# Substitutions in a nanobody designed against the heme-degrading monooxygenase HmoA

Target, HmoA from Actinomycetes: MTVFVTVAAKVKPGSGPGFEEAFAKVSATVKGTPGHVSDRLLRDGSDADRFVLLGTWESEEKFRAWEDAPVHREMTVPFREFWAGPVERTIYHLAVDGADAPGAGR

Starting nanobody, numbered sequentially rather than by an antibody scheme: QVQLVESGGGLVQPGGSLRLSCVDSRSTLDAYTVNWYRQAPGKERELVAALTPSGKTKYADSVKGRFTISRDNAKNTVYLQMRDLKPEDTAVYYCNLISRWNPGYDPWGQGTQVTVSS

In silico complex, binder last:
Amino acid sequence: MTVFVTVAAKVKPGSGPGFEEAFAKVSATVKGTPGHVSDRLLRDGSDADRFVLLGTWESEEKFRAWEDAPVHREMTVPFREFWAGPVERTIYHLAVDGADAPGAGR
Amino acid sequence: QVQLVESGGGLVQPGGSLRLSCVDSRSTLDAYTVNWYRQAPGKERELVAALTPSGKTKYADSVKGRFTISRDNAKNTVYLQMRDLKPEDTAVYYCNLISRWNPGYDPWGQGTQVTVSS
């Protein structure tokens, strides 16, 4: 079952552009990982130093296999210098797709 | 801020059992490697047990077969079940979280005292 994964964190003040470059590097290396579908980096509209990495995976099992693998540590090294606090990871399962909801009528 | 709260310690006789709990009200614990450490007076802090996000475990040789680490995701709680306790298990026990995404940033709790005395 497709899952949406968020990784939310604050980065060091003024380091947003560098973090965006780091994301591009990590995203490039994650491409092709079994189960990886896509990822995006979101900047908080009210806090330029706060970001959310939004990933889509074919299943929770495939995401957790990657997250717990030794290679995950190597792939995510580019992020390490940027974190300014706790990093929160959350796995979401699709409950309702608004396009498919009852009464959506399109 | 991350706030780790350990609980479940106490005074117990040799051969007894205790179950320690580690809760973080602000984070999903399944995203972390959860470690239990202990520190006896005058000694260095030592790793006792670890549980990875995928459920893999590691134990210190001195506690293998007696201690079990587990996680209850519904309660967002990690447990250290301690059985056949010995006087040398007397220590302050701490849980510690290591993020797969920012290793080494996570703070330590204040710990819970376990005293094994005849």

Every structure and outcome here reflects a computed view of the interface, not a laboratory measurement.

(1) The first candidate carries S54A/W101S. In the starting template, binder S54 in CDR2 hydrogen-bonds to target D68. Binder W101 in CDR3 lies among target V7, F63, W66, H72, T76, F79, V87 and R89, and hydrogen-bonds to target E67 and, through the backbone, W83. The resulting nanobody is predicted to be a far looser binder, and the template stands. No reliable placement on the target emerges. Emptying a largely hydrophobic pocket is a likely cause, although the lost S54 hydroxyl may also matter.

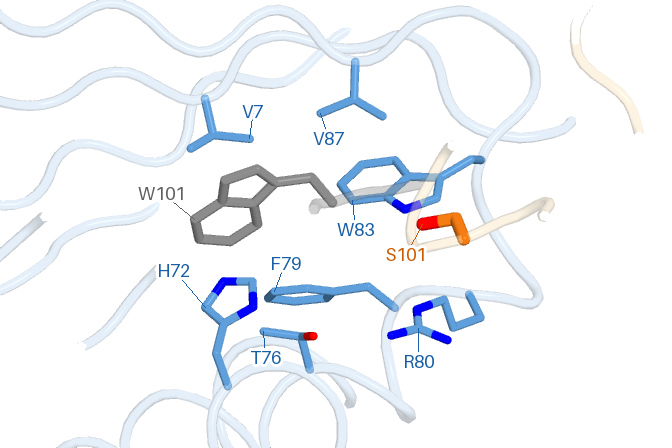
W101S laid onto the template's pose near target V7, H72, F79 and W83, with the old side chain in gray, the new one in orange and target residues in blue. Here and below, any dashes link polar atoms that lie close in one sampled model; the text goes by what most predictions agree on, which may be fewer bonds.

(2) P53T/S99D/R100T alters binder P53, which grazes target R64, E67 and D68; S99, which has no stable contact; and R100, which rests against target E67 and D68 and hydrogen-bonds to the E67 and A69 backbone. According to the prediction, the combination makes the binder better at holding the target, and it becomes the template. Binder T53 forms a backbone hydrogen bond with target R64 and a hydrogen bond with E67, while binder T52 settles against target D68. The new D99 and T100 make only light contact. Threonine offers hydrogen-bond donors that proline lacks, which plausibly helps, but no substitution is isolated.

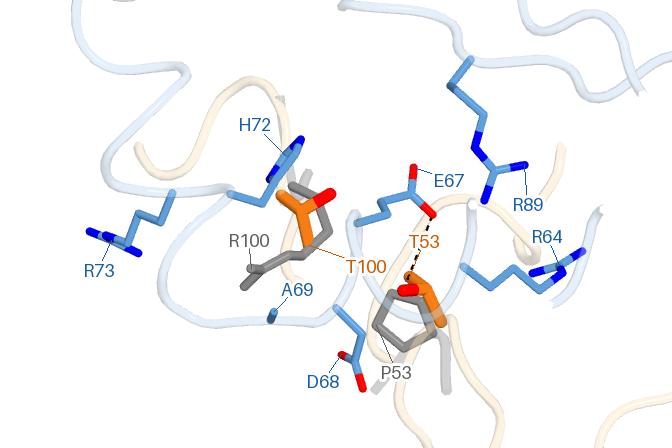
R100T and P53T with target R64, E67, D68, A69 and H72.

(3) D30N/T33S falls in CDR1. Binder D30 forms salt bridges with target R64 and R89 and a backbone hydrogen bond with R89, whereas binder T33 has no lasting partner. The computed call is that binding is sharply down, so the template is kept. The candidate has no dependable binding geometry. Asparagine has nearly the shape of aspartate without the charge, which suggests that these arginines need an anion, though T33S may contribute.

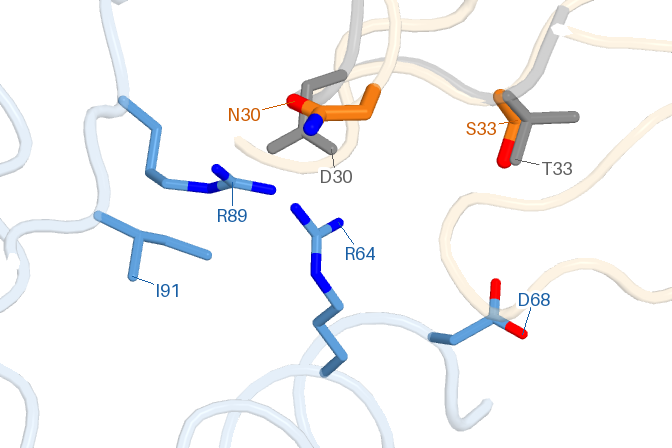
D30N and T33S with target R64, D68, R89 and I91.

(4) T28N/D106S changes a CDR1 residue and a CDR3 residue, neither in steady contact with the target. The result is a tighter predicted binder, and both substitutions enter the template. Binder N28 brushes target R89, and binder S106 stays out of contact. These contacts do not explain the gain.

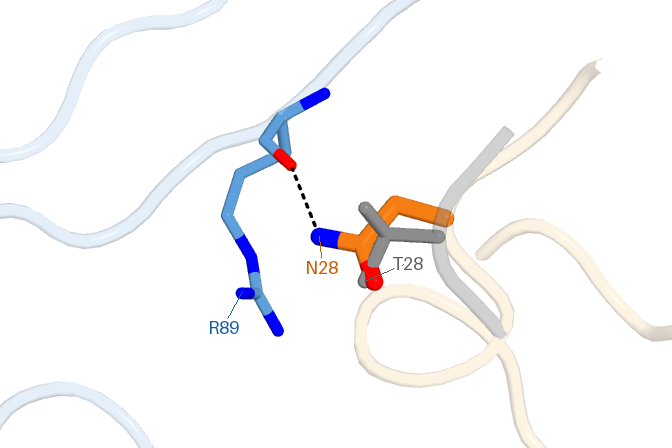
T28N beside target R89.

(5) T53L/N102F replaces binder T53, hydrogen-bonded to target R64 and E67, and binder N102, which leans on target W83. The prediction has this pair making the binder much worse at holding the target, and it is dropped. No trustworthy arrangement is found, so the new contacts are unknown. Leucine lacks the threonine hydroxyl, and phenylalanine may be too bulky beside target W83; either could be responsible.

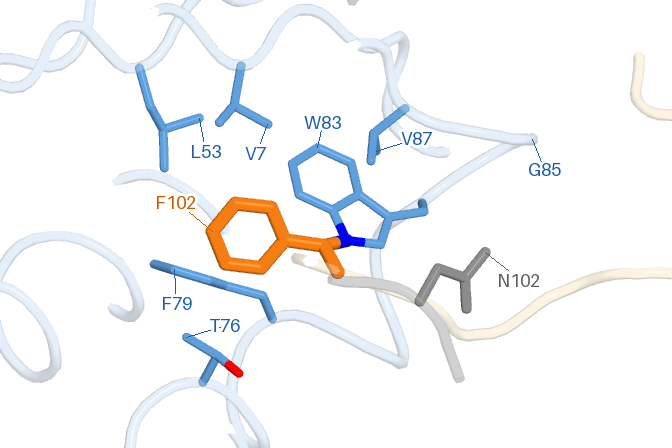
N102F with target V7, F79, W83, G85 and V87.

(6) T33R/W101I acts on binder T33, now in faint contact with target D68, and on W101, which fills the hydrophobic pocket and hydrogen-bonds to target E67. Predicted binding is down, leaving the template unchanged. Binder I101 touches target V7, W83, V87 and R89 and keeps the backbone bond, but no longer reaches F63, W66 or E67. Binder R33 forms a salt bridge with target D68 while approaching the like charge of target R73. An underfilled pocket and that repulsion probably outweigh the new bridge.

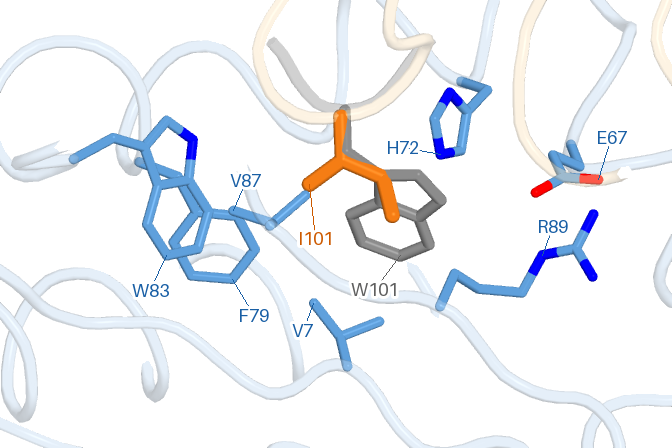
W101I with target V7, E67, H72, W83, V87 and R89.

(7) In T53W/P103E, the binder gives up T53, bonded to target R64 and E67, and P103, which lies against target R73 and R80. The modelled product is a much looser binder and is not carried forward. It adopts no convincing position on the target. Glutamate might seem suited to the nearby arginines, but tryptophan may crowd the target helix, and removing proline may loosen CDR3.

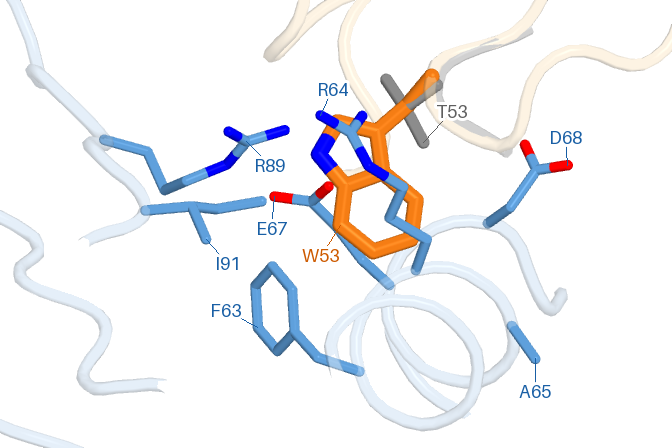
T53W laid onto the template's pose, with target F63, R64, E67 and D68.

(8) D30Y/D99I removes two binder carboxylates: D30, paired with target R64 and R89, and D99, which skims target V87. According to the prediction, the binder becomes far worse at holding the target, and the template remains. No reliable complex is obtained. As in candidate 3, losing the charge at position 30 is a likely cause, although D99I cannot be excluded.

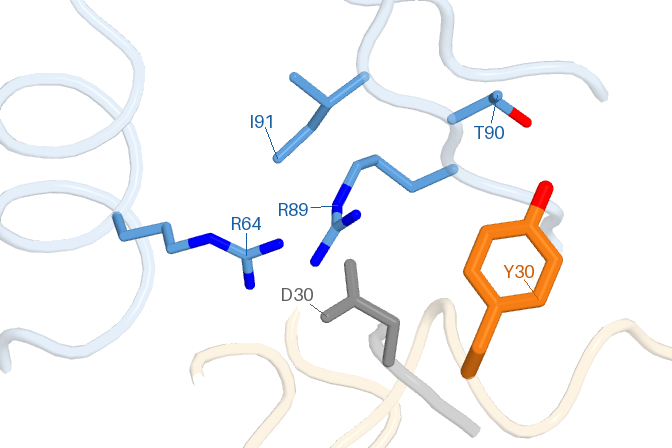
D30Y with target R64, R89, T90 and I91.

(9) S54Q/D99F enlarges binder S54, which sits against target R64 and hydrogen-bonds to D68, and binder D99, with its marginal contact to target V87. The call is a steep fall in predicted binding, so neither substitution is kept. The candidate's placement is too uncertain to assign contacts. Glutamine may not fit where serine meets the helix, and a hydrophobic residue at binder position 99 may disturb CDR3.

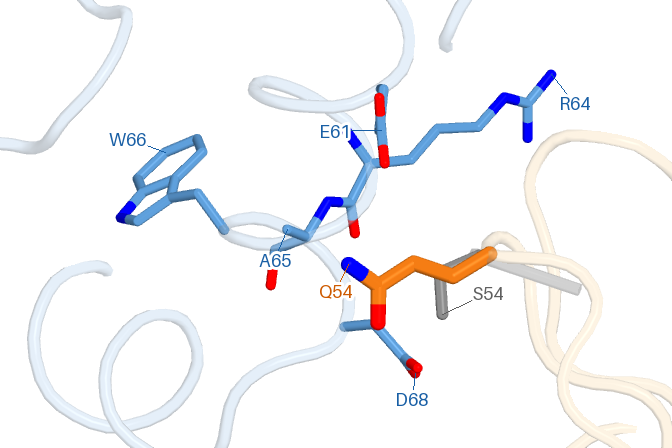
S54Q laid onto the template's pose, with target E61, R64, A65 and D68.

(10) Y32L/P103Y exchanges binder Y32, which grazes target V87, and binder P103, which rests on target R73 and R80. This candidate is predicted to be about as tight a binder as the template, which is retained. Binder Y103 keeps the arginine contacts and hydrogen-bonds to target H72, while binder L32 has no steady partner. Binder W101 and N102 gain contact with target R89 and V87, respectively. Position 103 appears to tolerate an aromatic ring, but the added contacts bring no clear net benefit.

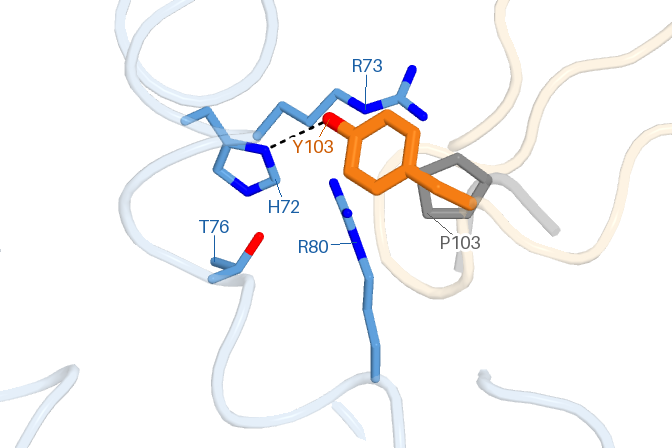
P103Y with target H72, R73, T76 and R80.

(11) T52D/S54N changes binder T52 and S54, which both hydrogen-bond to target D68, with the serine also touching target R64. By prediction, the pair leaves the binder much worse at holding the target, and it is discarded. Binder D52 makes no stable contact, and N54 touches target D68 without a hydrogen bond. Binder T53 trades its bonds to target R64 and E67 for D68, and binder D30 loses its backbone bond to target R89. New contacts from binder R26 and S27 to target P86 and E88 suggest a shifted nanobody, perhaps because the added carboxylate repels target D68.

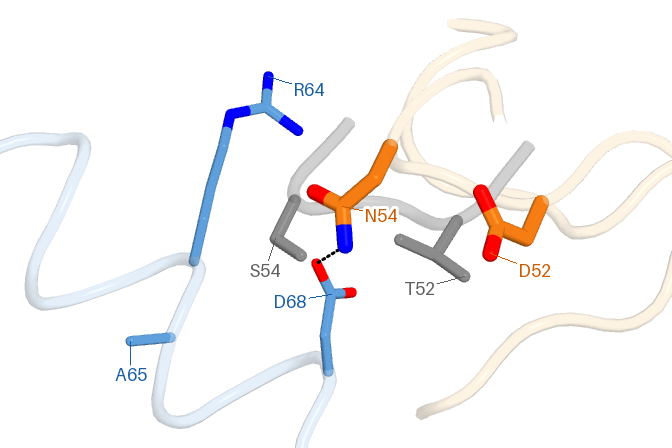
S54N and T52D with target R64, A65 and D68.

(12) Y32A/S54N again replaces binder S54, the partner of target R64 and D68, and also trims binder Y32, which lightly meets target V87. Computed binding is down, and the template stays. Binder N54 again only touches target D68, which loses binder T52 and bonds to binder T53 instead. The backbone bond between binder D30 and target R89 also disappears. The disruption shared with candidate 11 points to S54N, and the larger loss there suggests an additional cost from T52D.

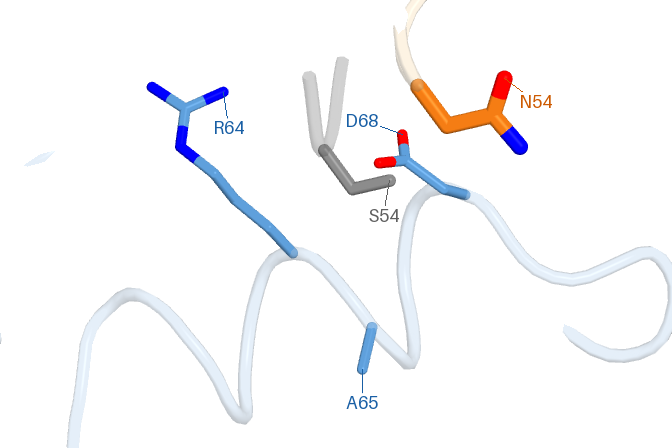
S54N with target R64, A65 and D68.

(13) S54A/W101Y removes the binder hydroxyl that bonds to target D68 and substitutes a smaller aromatic residue for the tryptophan in the pocket. The outcome is a far looser predicted binder, which is set aside. Binder Y101 retains hydrogen bonds to target E67 and W83 and touches V7, H72, V87 and R89, but misses F63, W66, T76 and F79. Binder A54 meets target D68 without bonding. Poorer pocket filling and the missing serine bond probably share the cost.

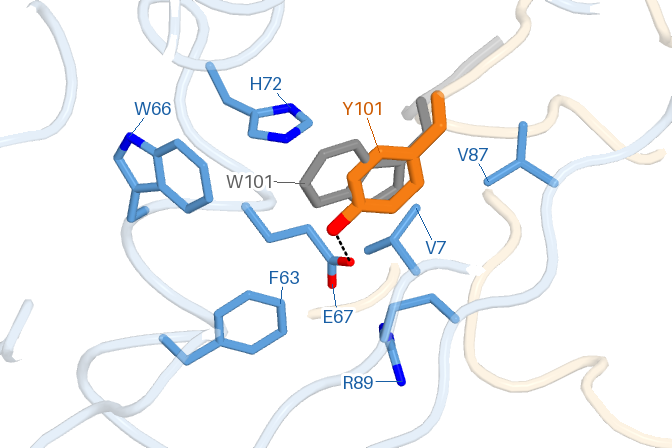
W101Y with target V7, F63, W66, E67 and H72.

(14) D30E/T100I lengthens binder D30, the salt-bridge partner of target R64 and R89, and replaces binder T100, which brushes target E67, H72, T76 and R80. According to the prediction, the binder is far worse at holding the target, so the template is unchanged. Binder E30 only skims the arginines, while I100 lies against target E67. Charge alone seems insufficient at position 30: the shorter reach of aspartate probably matters, although T100I is not tested separately.

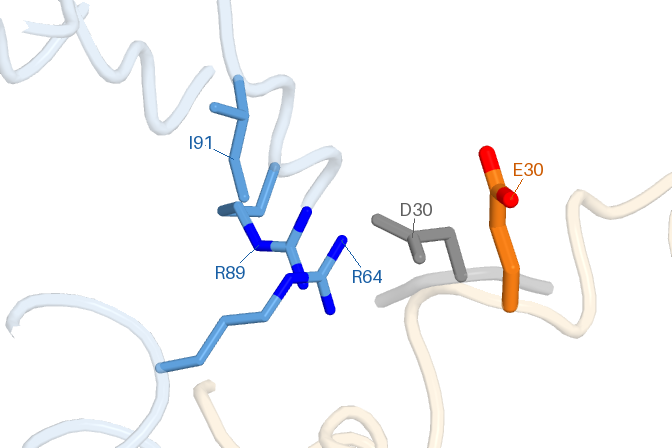
D30E with target R64, R89 and I91.

(15) N28T/T100P restores the original threonine at binder N28, which grazes target R89, and puts proline at binder T100, loosely in touch with target E67, H72, T76 and R80. The call is that predicted binding is roughly flat, and the template is kept. Binder P100 rests on target E67, and binder T28 has no stable contact. Binder D30 adds a backbone bond to target R64, and binder W101 reaches target R89. Unless opposing effects cancel, neither replaced side chain appears essential.

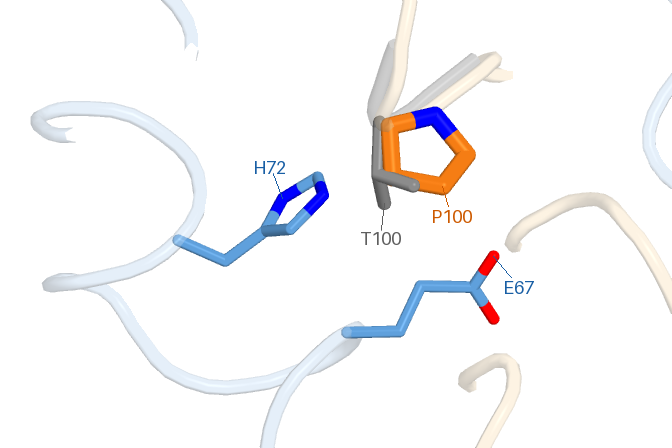
T100P with target E67 and H72.

(16) I98E/N102D introduces acids at binder I98, which has no persistent contact, and N102, which lies against target W83. The resulting nanobody is predicted to be a tighter binder and becomes the template. Binder D102 stays against target W83, and binder E98 shows no steady contact in this structure. Direct contacts thus leave the gain unexplained, though longer-range attraction to target R73 and R80 is possible.

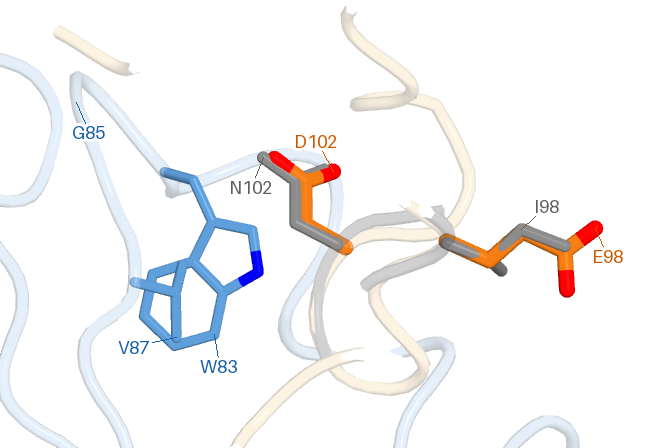
N102D and I98E with target W83, G85 and V87.

(17) T33I/T52K changes binder T33, without a stable partner in this template, and T52, which hydrogen-bonds to target D68. The prediction makes this binder better at holding the target, and both substitutions are adopted. Binder K52 lies against target D68, binder I33 brushes target R73, and binder T53 fits more closely against target E67. Lysine may complement this acidic patch, consistent with the loss seen with aspartate in candidate 11. However, it forms no modelled salt bridge, and T33I may contribute.

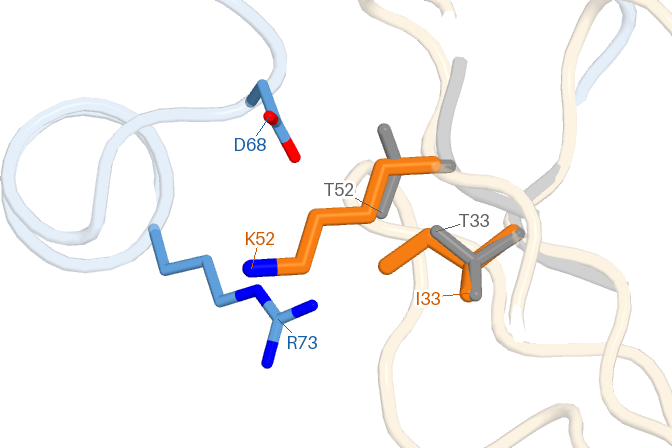
T52K and T33I with target D68 and R73.

(18) T100R/W101H replaces binder T100, now linked by a backbone hydrogen bond to target R80, and the pocket-filling W101. Computed binding is down, and the template holds. Binder H101 keeps the bonds to target E67 and W83 and touches R89, but loses the hydrophobic pocket contacts. Binder R100 recovers its starting contacts, and T53 and S54 add bonds to target D68. A salt bridge present in the current template, between binder E98 and target R73, is lost. The added polar bonds apparently cannot offset these losses.

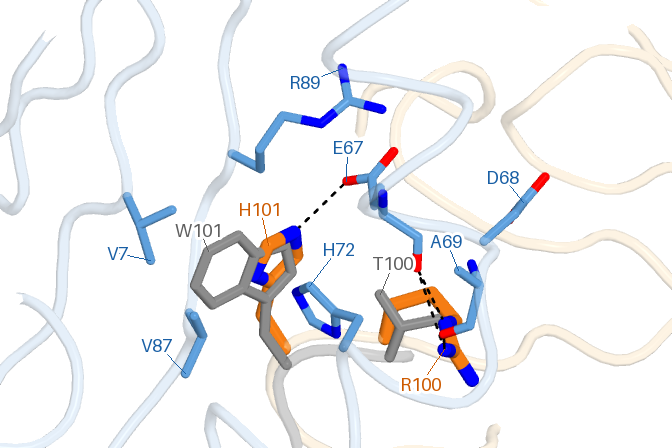
W101H and T100R with target V7, E67, D68, A69, H72 and R89.

The best design overall is candidate 17, which carries T28N/T33I/T52K/P53T/I98E/S99D/R100T/N102D/D106S. It is predicted to bind far better than the starting nanobody, and its interface is modelled with confidence.

Final sequence: QVQLVESGGGLVQPGGSLRLSCVDSRSNLDAYIVNWYRQAPGKERELVAALKTSGKTKYADSVKGRFTISRDNAKNTVYLQMRDLKPEDTAVYYCNLEDTWDPGYSPWGQGTQVTVSS

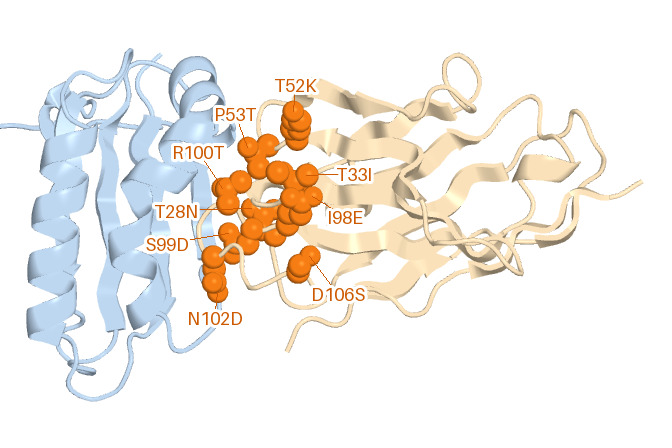
The whole final complex, with the target in pale blue, the binder in pale orange and side chains that differ from the start as orange spheres.

The predictions favor a binder anchored by W101 and D30, with the caveat that every substitution is evaluated alongside others. Tryptophan at 101 spans target V7, F63, W66, H72, T76 and V87 while hydrogen-bonding to E67. Aspartate at 30 bridges target R64 and R89, with binder A31 resting beside it on the latter.

Along the target helix bearing R64, E67 and D68, the predictions favor small hydroxyl residues at binder positions 53 and 54, and lysine at 52 together with isoleucine at 33. In CDR3 they favor acids at 98, 99 and 102, with E98 ultimately pairing with target R73 and binder D102 lying against target W83. Binder positions 100 and 103, near target R80, appear more permissive, accepting proline and tyrosine, respectively.

The binder changes to avoid, on these predictions, are a smaller residue at 101, a neutral or longer one at 30, an acid at 52, loss of the serine at 54, and bulky hydrophobic side chains at 53, 99 or 102.